The starting design is a 63-residue helical minibinder against a dinitrogenase iron-molybdenum cofactor biosynthesis domain-containing protein from Eubacteriales. Every structure and binding effect here comes from computation, and none has been measured.

Target sequence: MKPRIAVASSDGKVVNKHFGNTNKFLVFEVDNKGVNFIEVRDATPCCSFGEHSEISLKKTIELISDCKAVVASQIGGGAAEMLAQKGIRAFIERDFIPEALNRVISSNRFKYLLKKLEKEIT

Starting design: QTLEELFDEMAEQYKREGKSPKYVKRSIRFARNNIKSLKALRAYVKVVFPSASPSFKEKILNY

In silico complex, binder last:
């Protein structure tokens, strides 16, 4: 099974959206050679404060619940905790998507995740 | 081969949108390395070229 990464981006070019305010995620699948683009998922950004933000955040997290990592330009502490509870590792990047993905997949945090997944499946 | 012809169409679309030659070259290299199916390419084109003409989009969908 290949882990998936969701990237918060409005234009498919740059990691330019906060996790809770993105209208799109580009989803990639990781293999031993790199990343492969799979699809775009449409998300509903948070449009107000308070309980509406929490509901939108839960829906956004459900939208990417099949991913093992998420990349956004910012991820609030509450969102990071909810993502962690769902087993989704959070990365903050503000760069072109190729460069951000290369840093993520080369990171010790991500390599440890892959190692755990390989052990659990094998 | 087949995906290469579509990558050439994408390069022309970037140029029509006023992107520099360096930007176009880098963007096509990314697409070639990271998009391995027509289904994925079609989805990618919709997000990166939202204002492209129907004729461009039809080429991608019907290739």

The binder's second and third helices lie against the target's strands and a neighbouring loop. From helix 2, F30 packs on target F28 and P98, while N34 hydrogen-bonds to the backbone of target V35 and F37. From helix 3, A40, A43 and Y44 gather around target F37, with Y44 also reaching target L26. Further along, binder V47 meets target D11, K24 and V40, and binder V48 rests on target G12 and K13. Binder K19 sits near the like charge of target K13.

## Round 1: I35A

With I35A, predicted binding suffers badly. Binder I35 sits in the loop between helices 2 and 3 and only grazes target F37, yet the alanine variant has no reliable docked position. So slight a contact hardly explains the loss. Perhaps the isoleucine supports the loop that positions both helices. The starting design remains the working design.

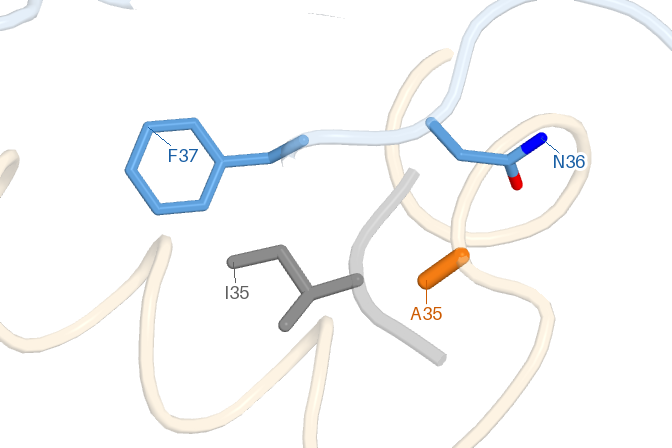
I35A near target N36 and F37, with the old side chain gray, the new one orange and target residues blue. Here and below, any dashes link polar atoms that lie close in one sampled model; a bond that most other predictions lack is treated as absent in the text.

## Round 2: F30L and I35M

For F30L together with I35M, predicted affinity goes far down. No convincing complex forms. Leucine removes the ring that lay on target F28 and P98, and methionine puts a flexible, unbranched chain in the binder's loop. Either could be responsible, and neither is kept.

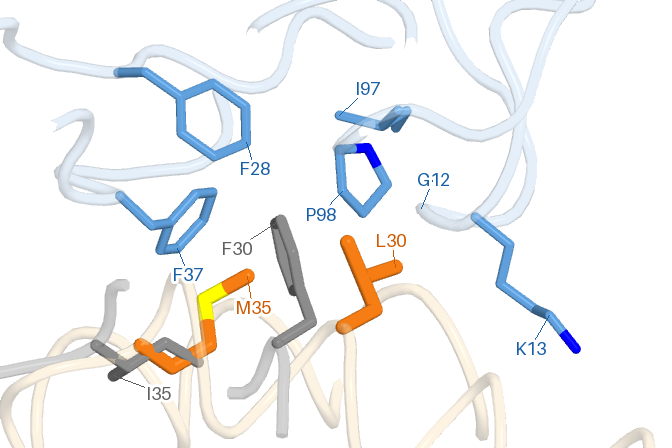
F30L and I35M with target G12, K13, F28, F37, I97 and P98.

## Round 3: F30W

Under F30W, the modelled interface becomes stronger. Tryptophan packs from helix 2 on the same target residues as phenylalanine did, F28 and P98. Aromatic rings sit well against both phenylalanine and proline, and the broader indole probably covers this patch more fully. W30 joins the working design.

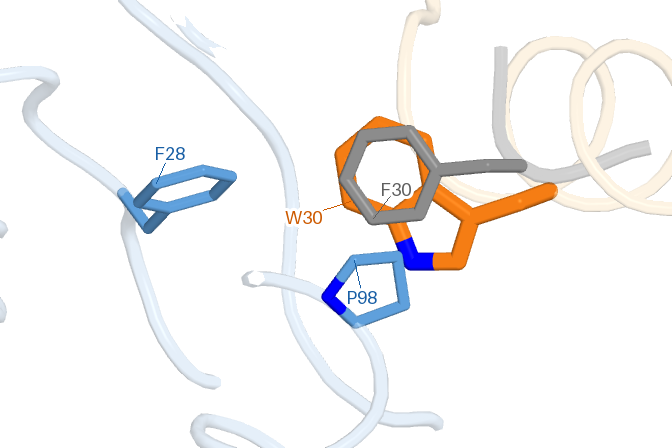
F30W beside target F28 and P98.

## Round 4: A43I

Introduced into helix 3, A43I is a setback for predicted binding. Alanine touches target F37, and isoleucine extends that to target E39 and V40. However, binder V47, one turn along, loses target G12 and K24. The extra bulk may prop the helix away from the surface, so a gain at one position costs its neighbour. A43 stays.

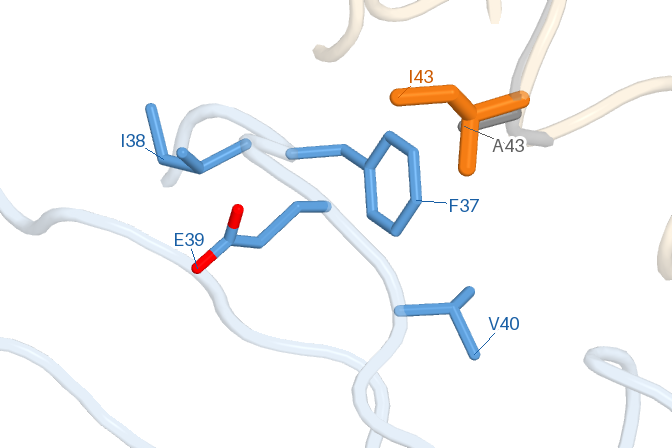
A43I with target F37, I38, E39 and V40.

## Round 5: P50S

With P50S, predicted binding improves. Neither residue makes a lasting target contact from this loop after helix 3. Elsewhere, binder I35 settles onto target F37, while binder V47 loses target G12. These shifts don't clearly explain the gain, though releasing proline's backbone constraint might let the binder seat differently. S50 is carried forward alongside W30.

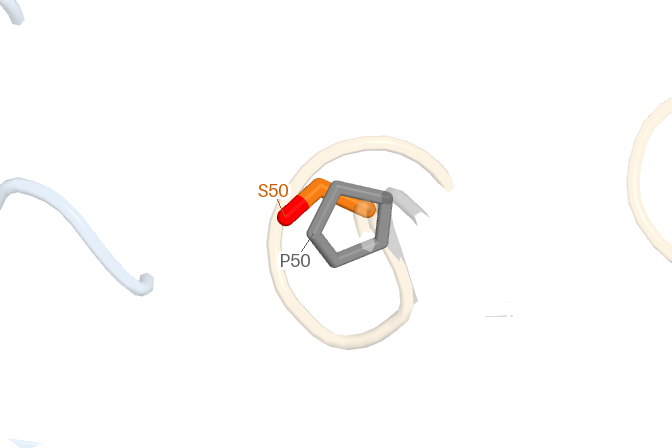
P50S, with no target residue close enough to draw.

## Round 6: R26M

For R26M, predicted affinity stays about level. The arginine in helix 2 forms a salt bridge with target E99, whereas methionine finds no regular partner. Binder V47 also regains target G12. The bridge seems to be worth little, as is common for charge pairs exposed to water. The working design keeps R26.

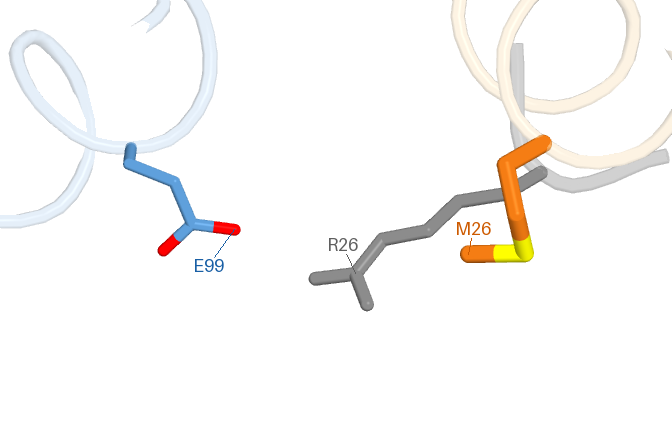
R26M and target E99.

## Round 7: I35V

Under I35V, the modelled interface becomes neither stronger nor weaker. Valine packs on target F37 as isoleucine does, while binder V47 trades target D11 for G12 and L26. Unlike alanine, valine keeps a branched hydrophobic side chain, which may be what this binder loop needs. With nothing gained, I35 stays.

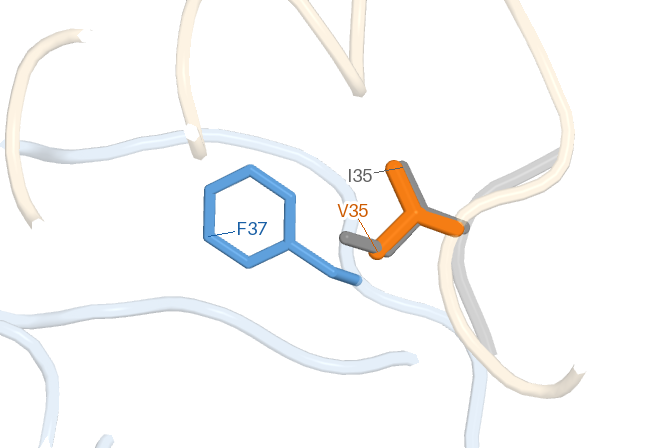
I35V against target F37.

## Round 8: N34L

Introduced into helix 2, N34L is a major setback for predicted binding. The asparagine hydrogen-bonds to the backbone of target V35, and its own backbone pairs with that of target F37. With leucine, the binder has no dependable placement. Leucine is similar in size, but its side chain cannot hydrogen-bond, which likely leaves the target's strand without a polar partner that helps align the binder. N34 is retained.

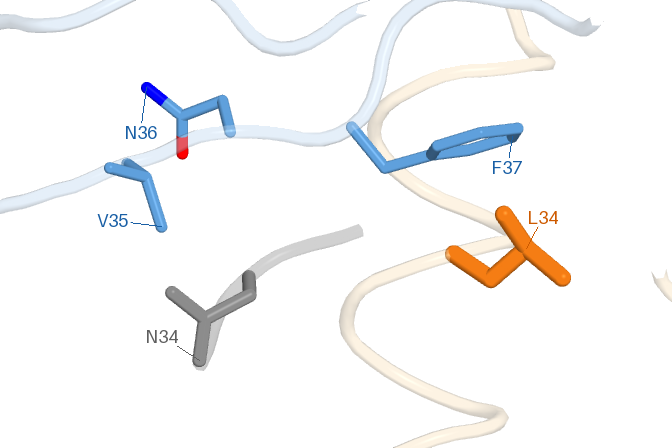
N34L, laid onto the earlier design's pose, with target V35, N36 and F37.

## Round 9: L3M and V47I

With L3M and V47I together, predicted binding improves. Position 3, in helix 1, has no consistent target contact before or after. In helix 3, isoleucine keeps valine's contacts with target D11, K24 and V40 and adds G12 and L26. Its extra carbon plausibly fills the space between the target's loop and strands. That makes V47I the likelier contributor, but the mutations are not tested separately. Both enter the working design.

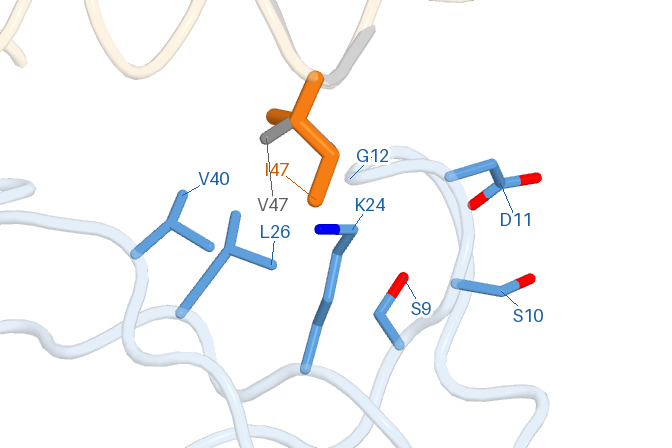
V47I among target S9, S10, D11, G12, K24, L26 and V40.

## Round 10: N33I and I47K

For N33I combined with I47K, predicted affinity drops steeply. The variant fails to dock convincingly. Binder N33, in helix 2, only brushes target N36, whereas I47 is well surrounded. Lysine there could pair with target D11, but would also bring a charge near target K24 and the nonpolar L26 and V40. I suspect the lysine, though N33I cannot be cleared. Both are dropped.

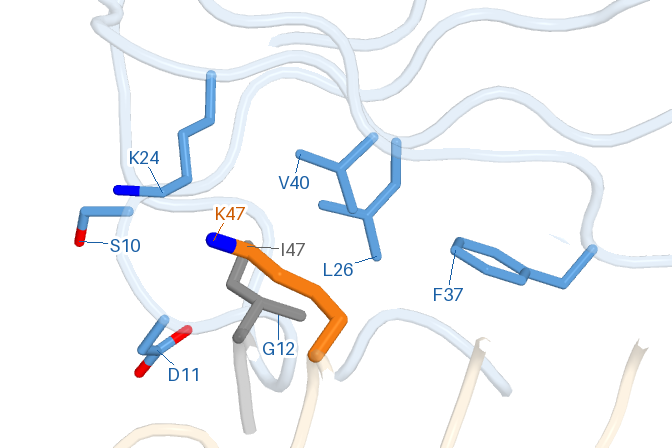
I47K with target S10, D11, G12, K24, L26, F37 and V40.

## Round 11: I35S and A43I

Under I35S plus A43I, the modelled interface becomes much weaker. Both original residues lie by target F37, I35 only lightly, and the variant has no trustworthy bound arrangement. A43I was already unfavorable alone, and serine, like alanine, strips the hydrophobic branch from position 35. Both may contribute, and the working design is unchanged.

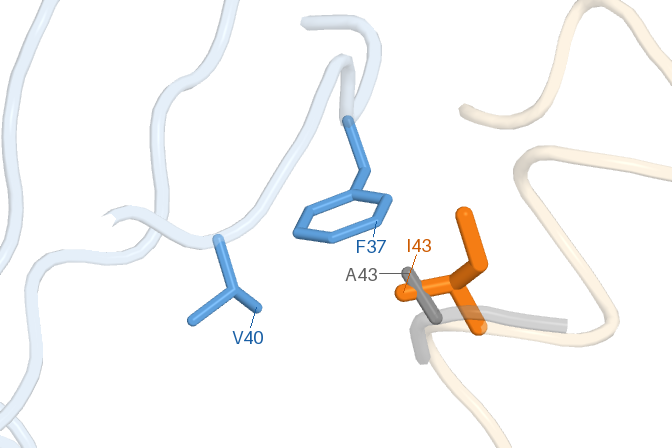
A43I beside target F37 and V40.

## Round 12: A40L

Introduced into helix 3, A40L is a severe setback for predicted binding. Leucine packs on target F37 and I38, as alanine does, but its surroundings shift. Binder N34 swaps its hydrogen bond to target V35 for simple packing, binder A43 leaves target F37, and binder I47 leaves target G12. A new salt bridge from binder E17 to target K13 and packing of binder Y23 on target F96 do not compensate. Leucine probably wedges the binder out of position, so A40 stays.

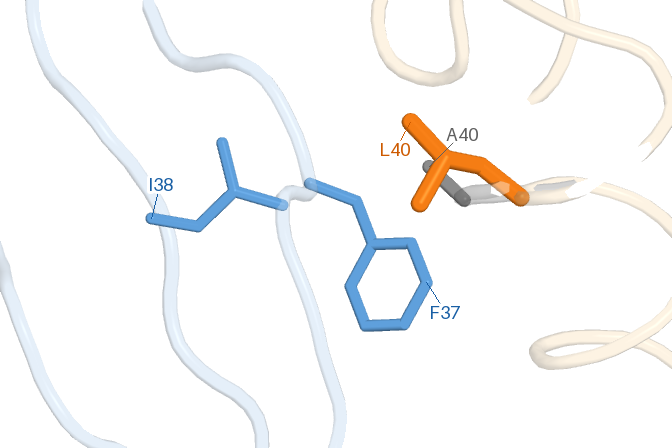
A40L against target F37 and I38.

## Round 13: R26H

With R26H, predicted binding is essentially unaffected. In the current working design, binder R26 no longer holds a steady contact with target E99, and histidine makes none either. There seems to be little to lose here, and the mutation is not adopted.

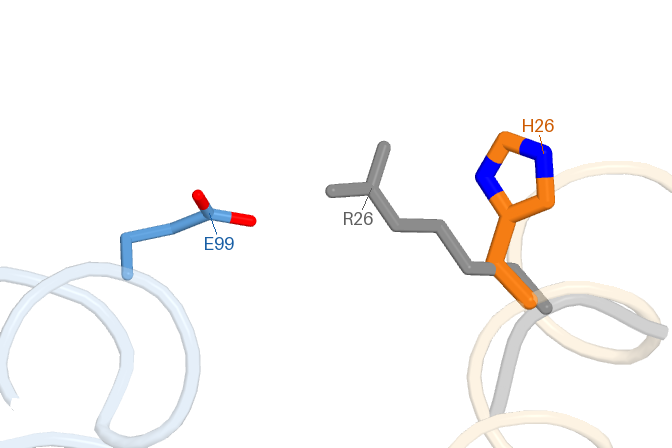
R26H and target E99.

## Round 14: R26Q

For R26Q, predicted affinity is again about flat. Neutral, polar glutamine engages the target no more consistently than arginine. Together with methionine and histidine, this suggests that binding does not depend on a positive charge at this spot on helix 2. R26 remains.

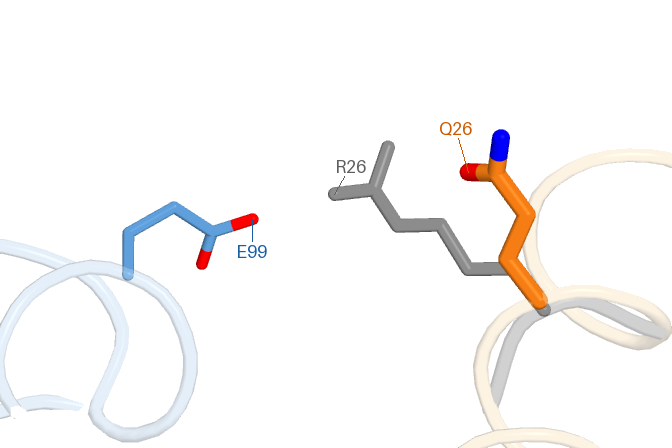
R26Q and target E99.

## Round 15: Y44Q

Under Y44Q, the modelled interface becomes far weaker. The tyrosine in helix 3 packs on target F37, and with glutamine no credible complex emerges. A flexible amide is probably a poor substitute for a broad ring against phenylalanine, and the tyrosine may also brace the binder's own fold. Y44 is kept.

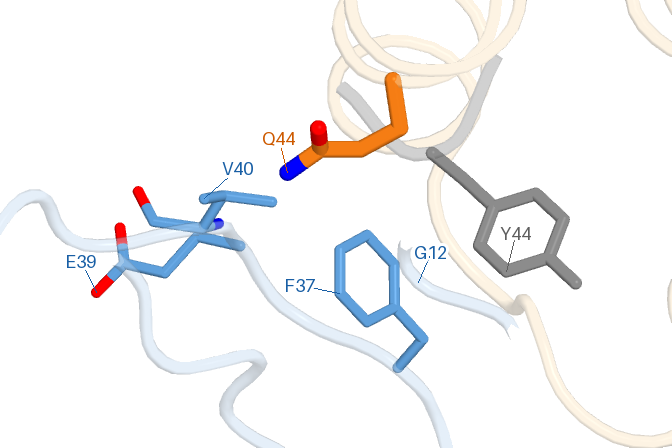
Y44Q, laid onto the earlier design's pose, with target G12, F37, E39 and V40.

## Round 16: A40E

Introduced into helix 3, A40E is a large setback for predicted binding. Glutamate only skims target F37 and I38, where alanine packs. As with leucine, binder A43 and I47 lose target F37 and G12 respectively, while binder E17 and Y23 pick up target K13 and F96. Binder K36 also comes near the like charge of target K2. Since a nonpolar and a charged replacement cause similar shifts, size is the likely shared problem. A40 stays.

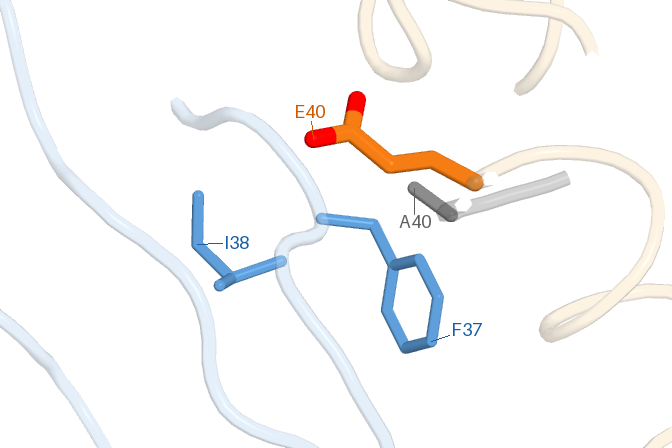
A40E by target F37 and I38.

## Round 17: R29K

With R29K, predicted binding hardly changes. This helix 2 position keeps its positive charge, and neither side chain has a stable target contact, which fits a neutral result. R29 remains.

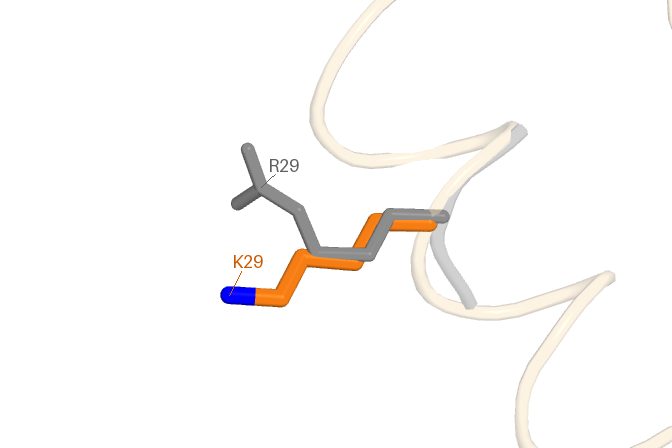
R29K, with no target residue close enough to draw.

## What this target wants

The best design overall is the working design from round 9, carrying L3M, F30W, V47I and P50S. It docks confidently in the model and is predicted to bind far better than the start.

Final design: QTMEELFDEMAEQYKREGKSPKYVKRSIRWARNNIKSLKALRAYVKIVFSSASPSFKEKILNY

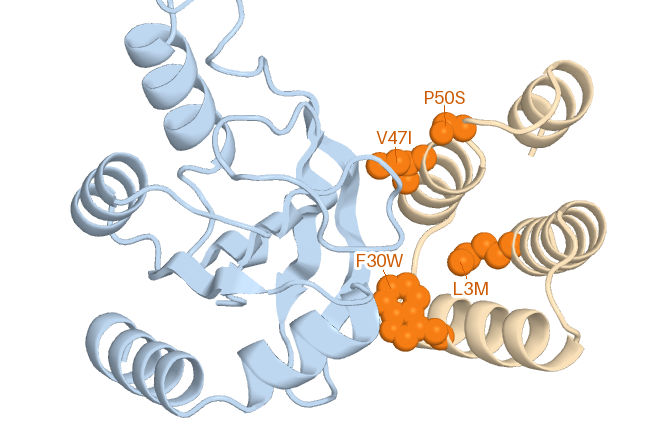
The final complex, with the target pale blue, the binder pale orange and side chains that differ from the start as orange spheres.

The predictions favor a close fit around target F37. On the binder, that means small alanines at 40 and 43, an aromatic ring at 44, and asparagine at 34 to hydrogen-bond with the target's backbone. A branched hydrophobic residue at binder position 35, isoleucine or valine, appears to support this arrangement.

To either side, the predictions favor somewhat larger side chains: tryptophan at binder position 30 against target F28 and P98, and probably isoleucine at 47 between the target's loop and strands. Binder V48 covers target G12 and K13 but is never varied. Serine does better than proline at binder position 50 for unclear reasons, while 26 and 29 tolerate the substitutions tried.

The changes to avoid, going by these predictions, are added bulk at binder positions 40 and 43, shrinking 35 to alanine, and losing the amide at 34 or the ring at 44. Lysine at 47 is also suspect, though it is only tried in combination.